Editing a minibinder against carbon monoxide dehydrogenase subunit G

The target is carbon monoxide dehydrogenase subunit G from Thermogymnomonas acidicola.

Target sequence: MPPEKVYSFLTDPEKLASVVPDKEGQSVSGDGSLNLTVKVGISFIKGTFNVNVKVSDSKPGESVTITGAGSGKGGAVDFTVNCRIAQEGGGSRVDWDVDLNIRGTIATMGARMIQGQAKKYIDQMIGDMKKSLEVAS

Starting binder sequence: SREEIREEARDMFRAISRLEAINRGRDPEIARALRKIRSRLERAIRRGRLTEDILDELTDLLFVVALNN

Backbone model:
């Protein structure tokens, strides 16, 4: 997939929402930000995590910065995901990093544990994006 | 790696203990959830079945417990 299609996906709230697992609801605000309600947990414990996310900076076909916040009863996380897009052979490589600011009771789990899980979720969402783009083409 | 999985398990036991200490006496459902997470982690180790997938699931559950605390 060309970098422009990756860029278009990452900057389209509806497309971005499509790779978020276990959504209960979504909406786009007047300022273009995406609001999500995500049900988290399974079996004997479940909760709701409310997420607001938006593109805060971008260079078409080259980079996207996504910022947002998630919150629940016991804490909140602010996040910044910096994505860089490059051509790689017949497709695209997406390099990214994430910065988290963790508050409340969830911070007691330790930053390493939360950061590690966030990285796994972002990797999964990037992979699902790539699958979606391959099917649509 | 096997060593990364062991380190993650140690981190998880520490997180469970911290959350148990914070919850002490406040919410019996939180205490029960933490006991279940701890038990599942211990069982996986005892049976030699501790995998990255199990750690991911338990981390998600622990996150939910922390959110409700």
């Amino acid at each position: 997939m060309p970098p422009e299609k990756v860029y278009s996906f990452l900057t389209d709230p509806e497309k971005l929402a499509s790779v978020v697992p276990d959504k209960e609801g979504q909406s786009v605000s007047g300022d273009g930000s995406l609001n999500l309600t995500v049900k988290v947990g399974i079996s004997f414990i479940k909760g709701t995590f409310n997420v607001n996310v938006k593109v805060s900076d971008s260079k078409p076909g080259e980079s996207v910065t996504i910022t947002g916040a998630g919150s629940g009863k016991g804490g909140a996380v602010d996040f910044t995901v910096n994505c860089r897009i490059a051509q790689e052979g017949g497709g695209s490589r997406v390099d990214w990093d994430v910065d988290l600011n963790i508050r409340g009771t969830i911070a007691t789990m330790g930053a390493r544990m939360i950061q590690g899980q966030a990285k796994k979720y972002i990797d999964q969402m990037i992979g699902d994006m790539k699958k979606s783009l391959e099917v649509a083409s | 790696s096997r060593e990364e999985i062991r380190e993650e398990a140690r981190d998880m036991f520490r997180a469970i203990s911290r959350l148990e200490a914070i919850n002490r006496g406040r919410d019996p459902e939180i205490a029960r959830a933490l006991r279940k997470i701890r038990s599942r982690l211990e069982r996986a180790i005892r049976r030699g079945r501790l995998t990255e997938d199990i750690l991911d699931e338990l981390t998600d559950l622990l996150f939910v417990v922390a959110l409700n605390n």

All structures and binding outcomes here are computed predictions, and none has been measured in the laboratory.

1. The first design changes the binder's Asp11 to Gln and Ala66 to Ile. Asp11, in helix 1, forms a salt bridge with the target's Arg112, while Ala66, in helix 3, rests against target Thr105, Ile106 and Met109. After these edits, the binder likely binds far more loosely than its parent, the starting design. No reliable complex emerges. Losing the charge pair or crowding a snug site could each be responsible.

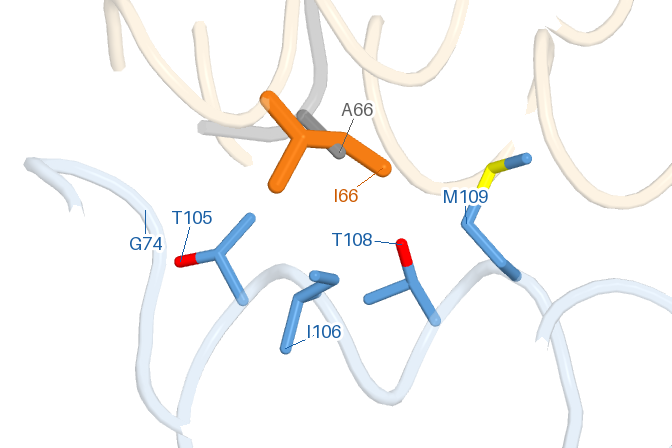
Ala66 to Ile, with the old side chain gray, the new one orange, and target Gly74, Thr105, Ile106, Thr108 and Met109 blue. Only one of the repeated predictions is pictured each time, with dashes for its possible hydrogen bonds; some don't hold up in repeat predictions, and the text doesn't count them.

2. Binder Glu8, which grazes target Lys120, becomes Ile, and so does Leu62, which lies against target Met109. The predicted hold on the target is neither tighter nor looser. Ile8 makes no lasting contact and Ile62 still meets Met109, suggesting that either hydrophobic isomer serves at 62. The parent stays.

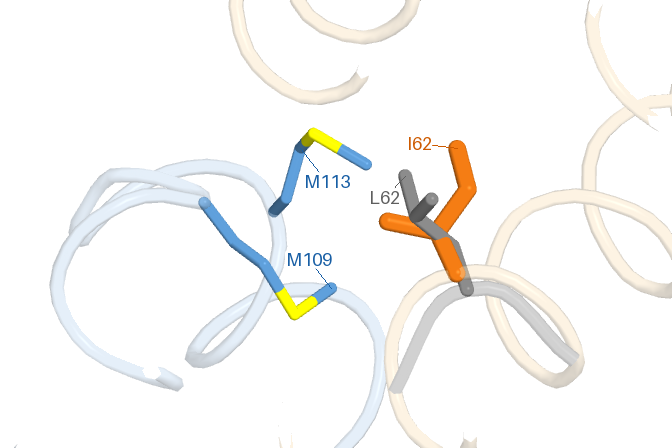
Leu62 to Ile, beside target Met109 and Met113.

3. The binder edits are Glu8 to Pro and Val64 to Gly. Glu8 only brushes target Lys120, whereas Val64, in helix 3, contacts Val40, Ile45 and Lys46 of the target's strands. Together the edits greatly strengthen predicted binding, and this design becomes the parent. Pro8 has no stable contact, and Gly64 merely skims target Gly41 and Ile42. Binder Phe63 gains target Met113 and Gln117, though some contacts elsewhere lapse. Removing the valine may let helix 3 settle more favorably, but neither edit is tested alone.

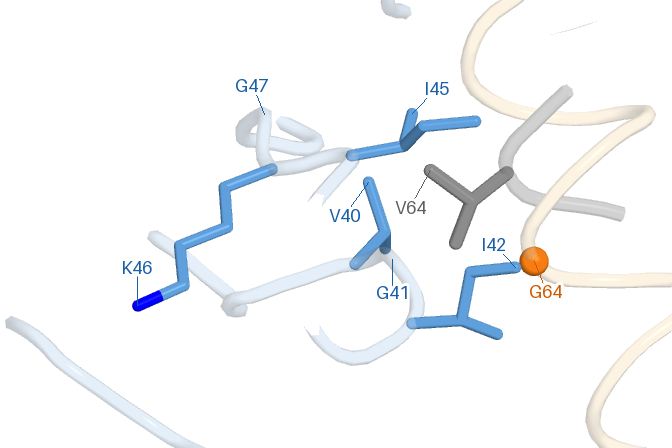
Val64 to Gly, among target Val40, Gly41, Ile42, Ile45, Lys46 and Gly47.

4. Binder Asp11, paired with target Arg112 and now touching Met113, becomes Tyr. Ile30, in helix 2 at the fringe of target Ile45, becomes Glu. Should the binder carry both edits, its affinity is expected to fall steeply, so the parent stays. The complex cannot be modelled with confidence. As in design 1, position 11 loses its negative charge, although an acid near Ile45 may also be costly.

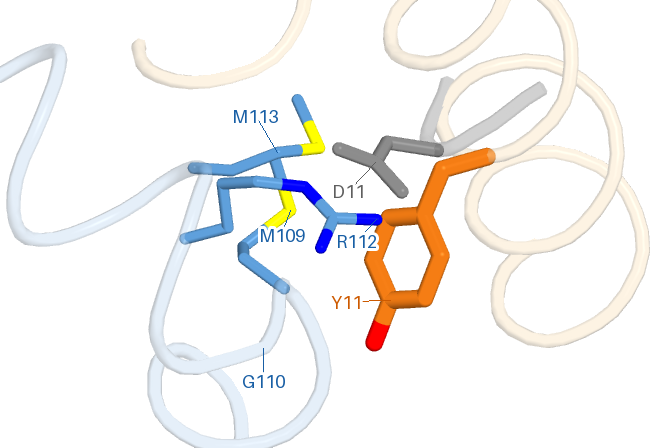
Asp11 to Tyr, overlaid on the parent's pose near target Met109, Gly110, Arg112 and Met113.

5. Next come Arg18 to Ile and Leu67 to Phe. Binder Arg18 lies against target Thr108 and hydrogen bonds to its backbone. Leu67 nestles among target Val40, Phe49 and Ile106, with a main-chain hydrogen bond to Gly74. In simulations of the complex, this design is predicted to bind more favorably than the parent, and it takes the parent's place. Ile18 gives up its hydrogen bond but stays on Thr108, and Phe67 retains all the leucine's partners. The ring may fill this hydrophobic pocket more completely, though Ile18 could share the credit.

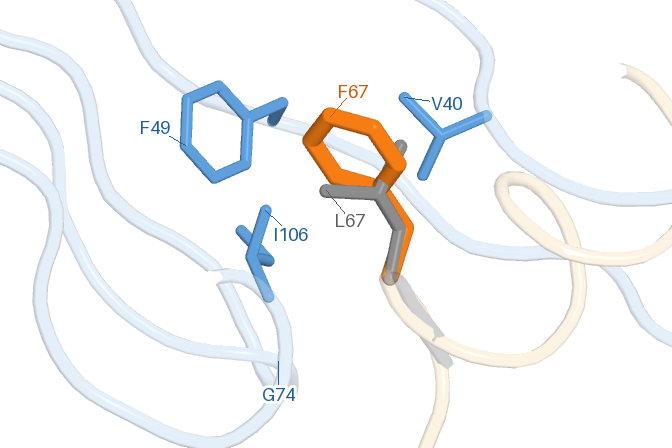
Leu67 to Phe, with target Val40, Phe49, Gly74 and Ile106.

6. Binder Glu7, salt-bridged to target Arg112, becomes His, and Phe67, in the pocket of target Val40, Phe49 and Ile106, becomes Arg. According to the prediction, this design binds far worse than the parent, which is kept. Its placement on the target is uncertain. Burying a charged group among hydrophobic side chains is the likelier cause.

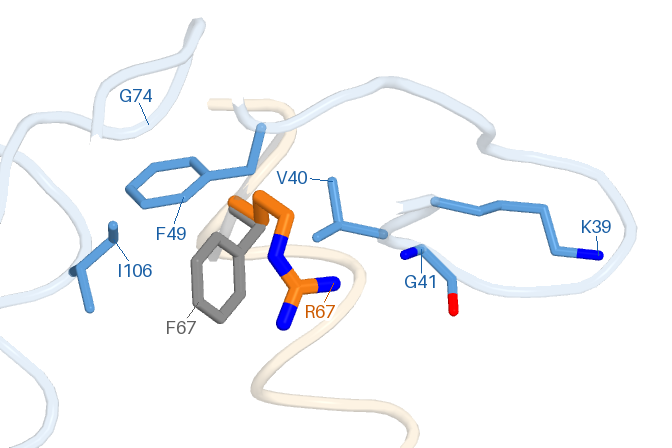
Phe67 to Arg, overlaid on the parent's pose near target Lys39, Val40, Gly41, Phe49, Gly74 and Ile106.

7. The binder takes Ile18 to Val and Ala66 to Gln, at positions touching target Thr108 and Met109 respectively. After these edits, it likely binds much more loosely, and the parent stands. No dependable binding geometry is found. Both enlargements of Ala66 accompany large losses, hinting at limited room, though the shorter Val18 may contribute.

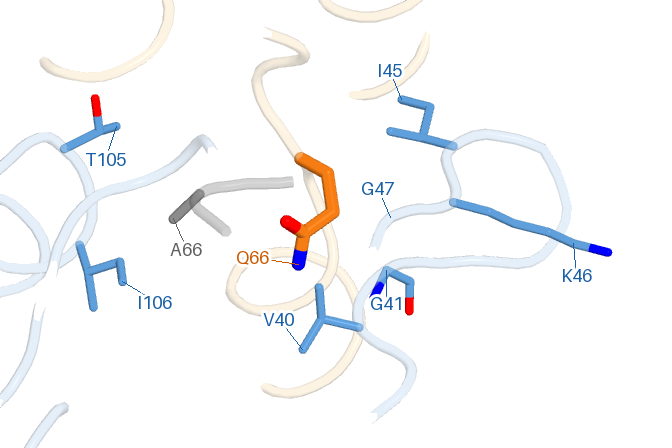
Ala66 to Gln, overlaid on the parent's pose near target Val40, Gly41, Ile45, Lys46, Gly47, Thr105 and Ile106.

8. This design changes binder Arg14 to Ala and Asp60 to Asn. Arg14 hydrogen bonds to the backbone of target Thr108 and Met109, while Asp60 bonds to target Gln117 and pairs with Lys120. The modelled hold is looser, so neither edit is retained. Ala14 loses touch with the target. Asn60 keeps the Gln117 bond, and binder Asp56 takes over the salt bridge to Lys120, which makes the missing arginine the stronger suspect.

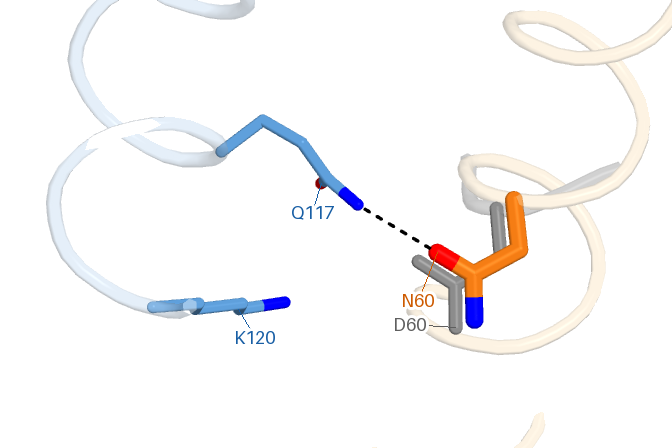
Asp60 to Asn, beside target Gln117 and Lys120.

9. Binder Arg14, with its bonds to the target backbone, now becomes Glu, as does Asp56, which lies just within reach of target Lys120. These edits weaken predicted binding, leaving the parent in place. Glu56 gains a salt bridge to Lys120, but Glu14 makes no persistent contact. A carboxylate cannot donate hydrogen bonds to backbone carbonyls, and that loss plausibly outweighs the new charge pair.

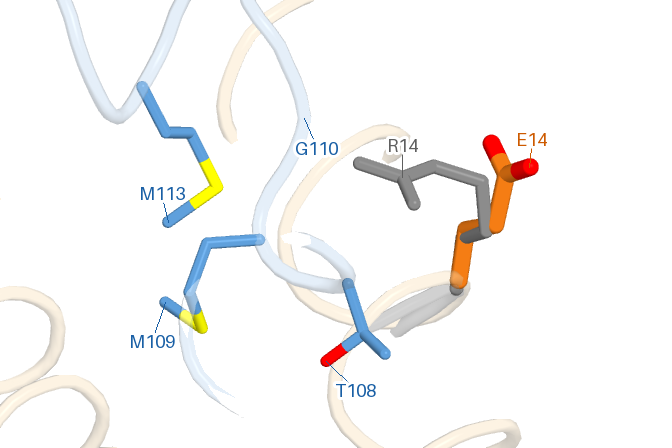
Arg14 to Glu, near target Thr108, Met109, Gly110 and Met113.

10. Two neighbors in binder helix 3 change, Leu62 to Ala and Phe63 to Met. Both contact target Met109, and Phe63 also spans Met113, Ile114 and Gln117. With these edits, affinity is expected to drop sharply, and the parent remains. The prediction settles on no trustworthy arrangement. Shortening one side chain and replacing a broad ring with a flexible chain probably strips too much packing from the center of the interface.

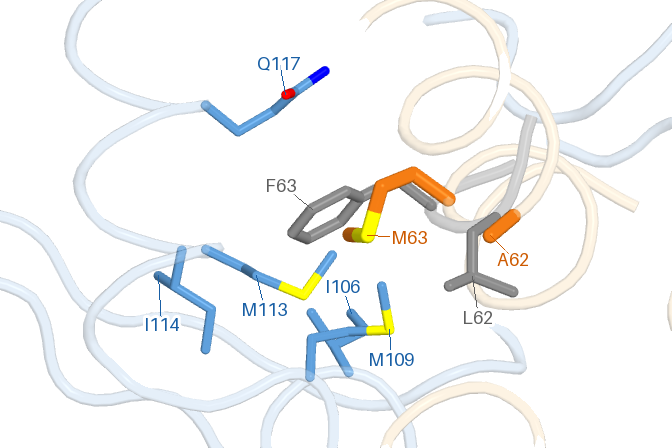
Phe63 to Met and Leu62 to Ala, overlaid on the parent's pose near target Ile106, Met109, Met113, Ile114 and Gln117.

11. Binder Glu7, the partner of target Arg112, becomes Tyr, and Leu61, resting on target Ile42, becomes Phe. In simulations, this design is computed to bind less favorably than the parent, so it is set aside. Tyr7 scarcely reaches Arg112. Phe61 adds target Ile45, but binder Ala33 loses target Phe44. Reduced contact with Arg112, or a ring that displaces helix 2, might account for the decline.

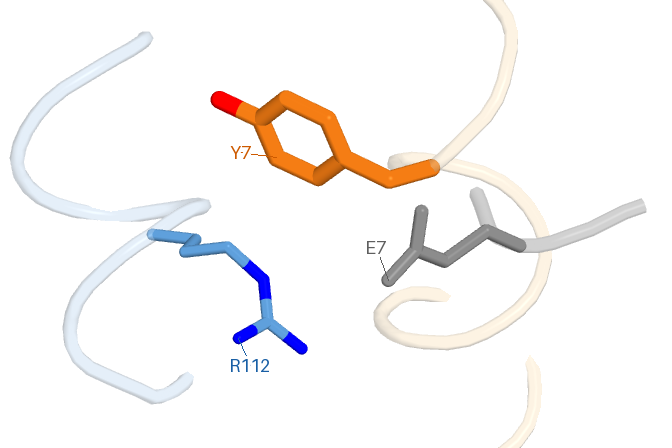
Glu7 to Tyr, beside target Arg112.

12. The binder edits are Glu7 to Gln and Arg14 to Ala, at residues that engage target Arg112 and the backbone of Thr108 and Met109 respectively. The prediction has this design binding far worse than the parent, which continues. No credible complex forms in the model. Ala14 accompanied a smaller loss in design 8, so altering both helix 1 contacts together may compound the damage.

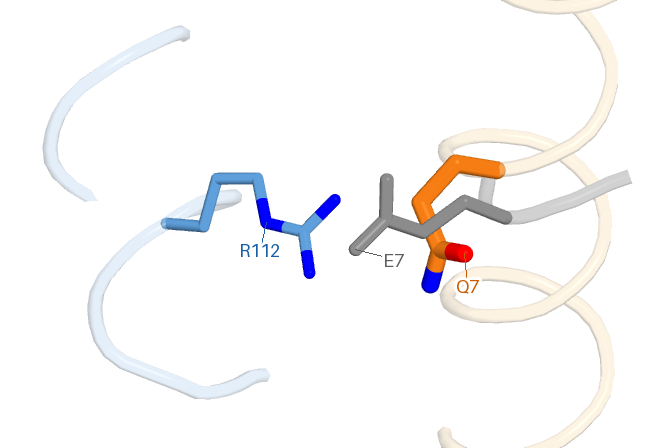
Glu7 to Gln, overlaid on the parent's pose beside target Arg112.

13. Binder Asp11 and Asp60 each become Glu. The first contacts target Arg112 and Met113, the second Gln117 and Lys120. After these edits, the binder likely binds as before, and the parent is unchanged. Glu11 keeps the salt bridge to Arg112, while binder Glu7 loses its own and Glu60 retains only glancing contacts. An acid at 11 thus seems to matter more than the precise pairings at 7 and 60.

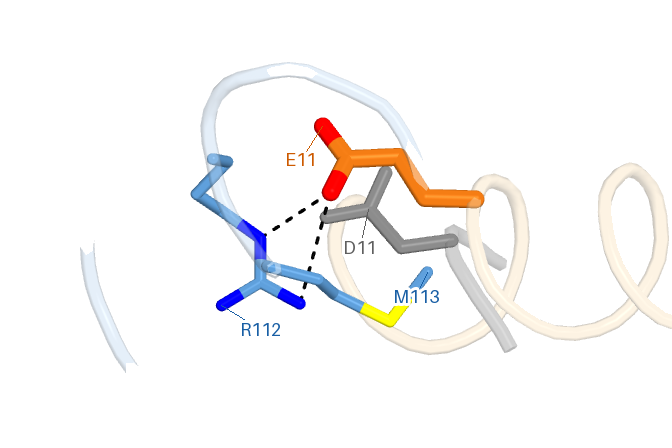
Asp11 to Glu, with target Arg112 and Met113.

14. Binder Glu7, which lies along target Arg112 and pairs with it, becomes Arg. Lys36, in helix 2 and now without a regular target contact, becomes Asp. The computed hold is tighter, making this design the parent. Arg7 lies against Arg112 despite their like charges, and Asp36 stays clear of the target. In helix 2, binder Glu29 and Arg32 gain target Ile45 and Phe44 respectively. Arginines can stack, and helix 2 may sit better, but the contacts do not reveal which edit helps.

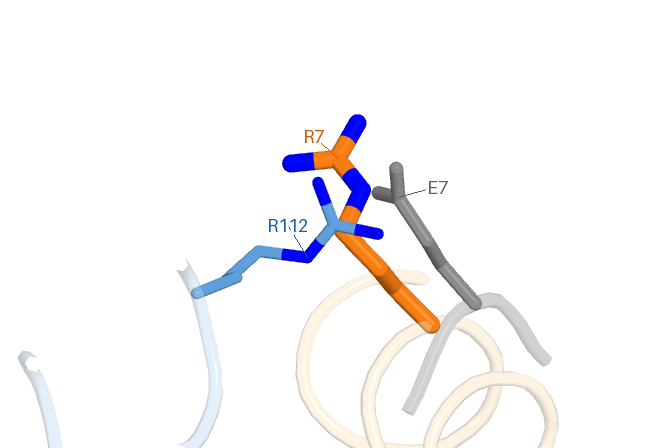
Glu7 to Arg, beside target Arg112.

15. The binder receives Ile18 to Leu and Leu62 to Glu, where the old side chains meet target Thr108 and Met109 respectively. The pair severely weakens predicted binding and is not carried forward. Both contacts persist, so their presence alone explains little. Glu62 probably pays a price for shedding water beside a nonpolar methionine, although Leu18 may also fit less well.

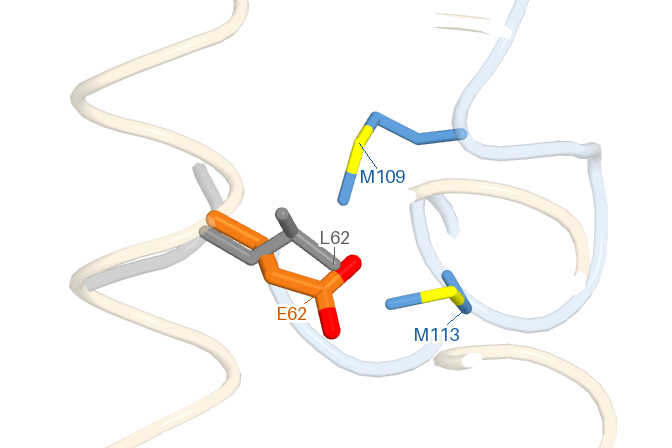
Leu62 to Glu, near target Met109 and Met113.

16. Binder Leu19, at the edge of target Thr105, Thr108 and Met109, becomes Asn, and Ala33, against target Phe44, becomes Leu. Should the binder carry these edits, its predicted affinity falls, so the parent stays. Asn19 hydrogen bonds to Thr108 and Leu33 adds target Ile45. However, binder Glu29 and Arg32 lose their contacts, and Asn68 loses its bond to target Val40. The bulkier Leu33 may push its neighbors away, or Asn19 may disturb the binder's own packing.

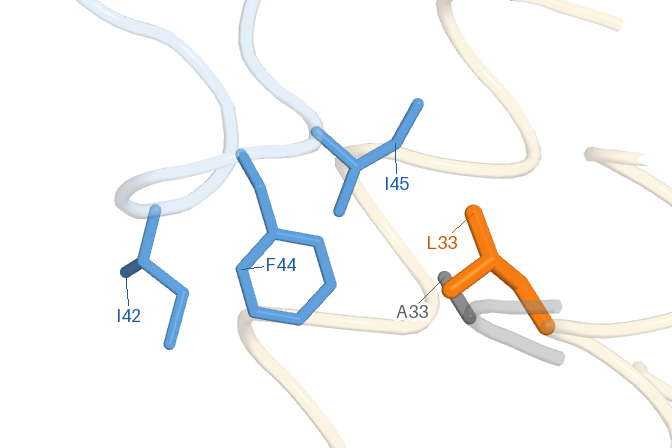
Ala33 to Leu, with target Ile42, Phe44 and Ile45.

17. Binder Asn68 and Asn69 both become Gln. Asn68 touches target Ile45 and hydrogen bonds to the backbone of Val40 and Gly47, while Asn69 lies on target Thr105 and makes a backbone hydrogen bond to it. In simulations, this design is predicted to bind less favorably than the parent, which is retained. The glutamines preserve the packing but lose the hydrogen bonds, suggesting that an extra methylene spoils the geometry.

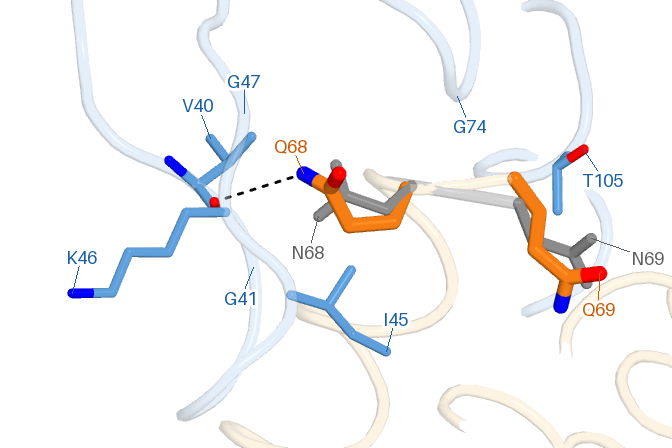
Asn68 to Gln and Asn69 to Gln, with target Val40, Gly41, Ile45, Lys46, Gly47, Gly74 and Thr105.

The best overall is design 14, which has a confidently modelled interface and is predicted to bind far better than the starting design. It carries Glu7 to Arg, Glu8 to Pro, Arg18 to Ile, Lys36 to Asp, Val64 to Gly and Leu67 to Phe.

Final binder sequence: SREEIRRPARDMFRAISILEAINRGRDPEIARALRDIRSRLERAIRRGRLTEDILDELTDLLFGVAFNN

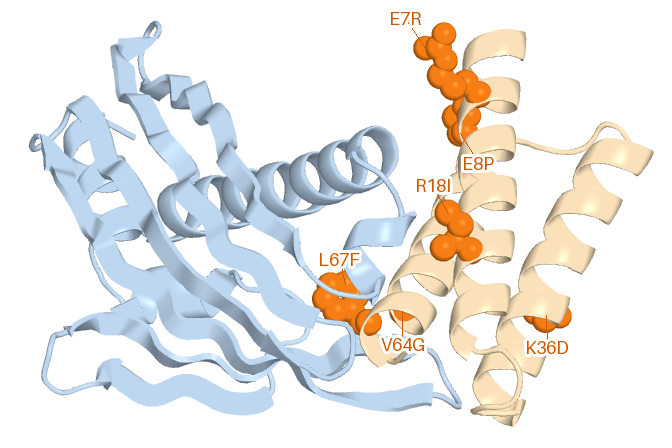
The final complex, with the target pale blue, the binder pale orange, and side chains that differ from the start as orange spheres.

The predictions favor an interface centered on binder helix 3, with Leu or Ile at 62 against target Met109, Phe63 across Met109, Met113, Ile114 and Gln117, and Phe67 in the pocket of Val40, Phe49 and Ile106. Small residues appear to suit binder positions 33, 64 and 66, and the terminal asparagines supply hydrogen bonds that glutamines do not.

In binder helix 1, the predictions favor an acid at 11 facing target Arg112 and Ile18 against Thr108. Arg14 seems worth keeping, although it is not among the final design's main contacts, whereas position 7 need not be acidic. The predictions disfavor charge at 62 or 67, bulk at 66, and trimming the hydrophobic pair at 62 and 63. Because every edit comes with a partner, each of these preferences remains an inference.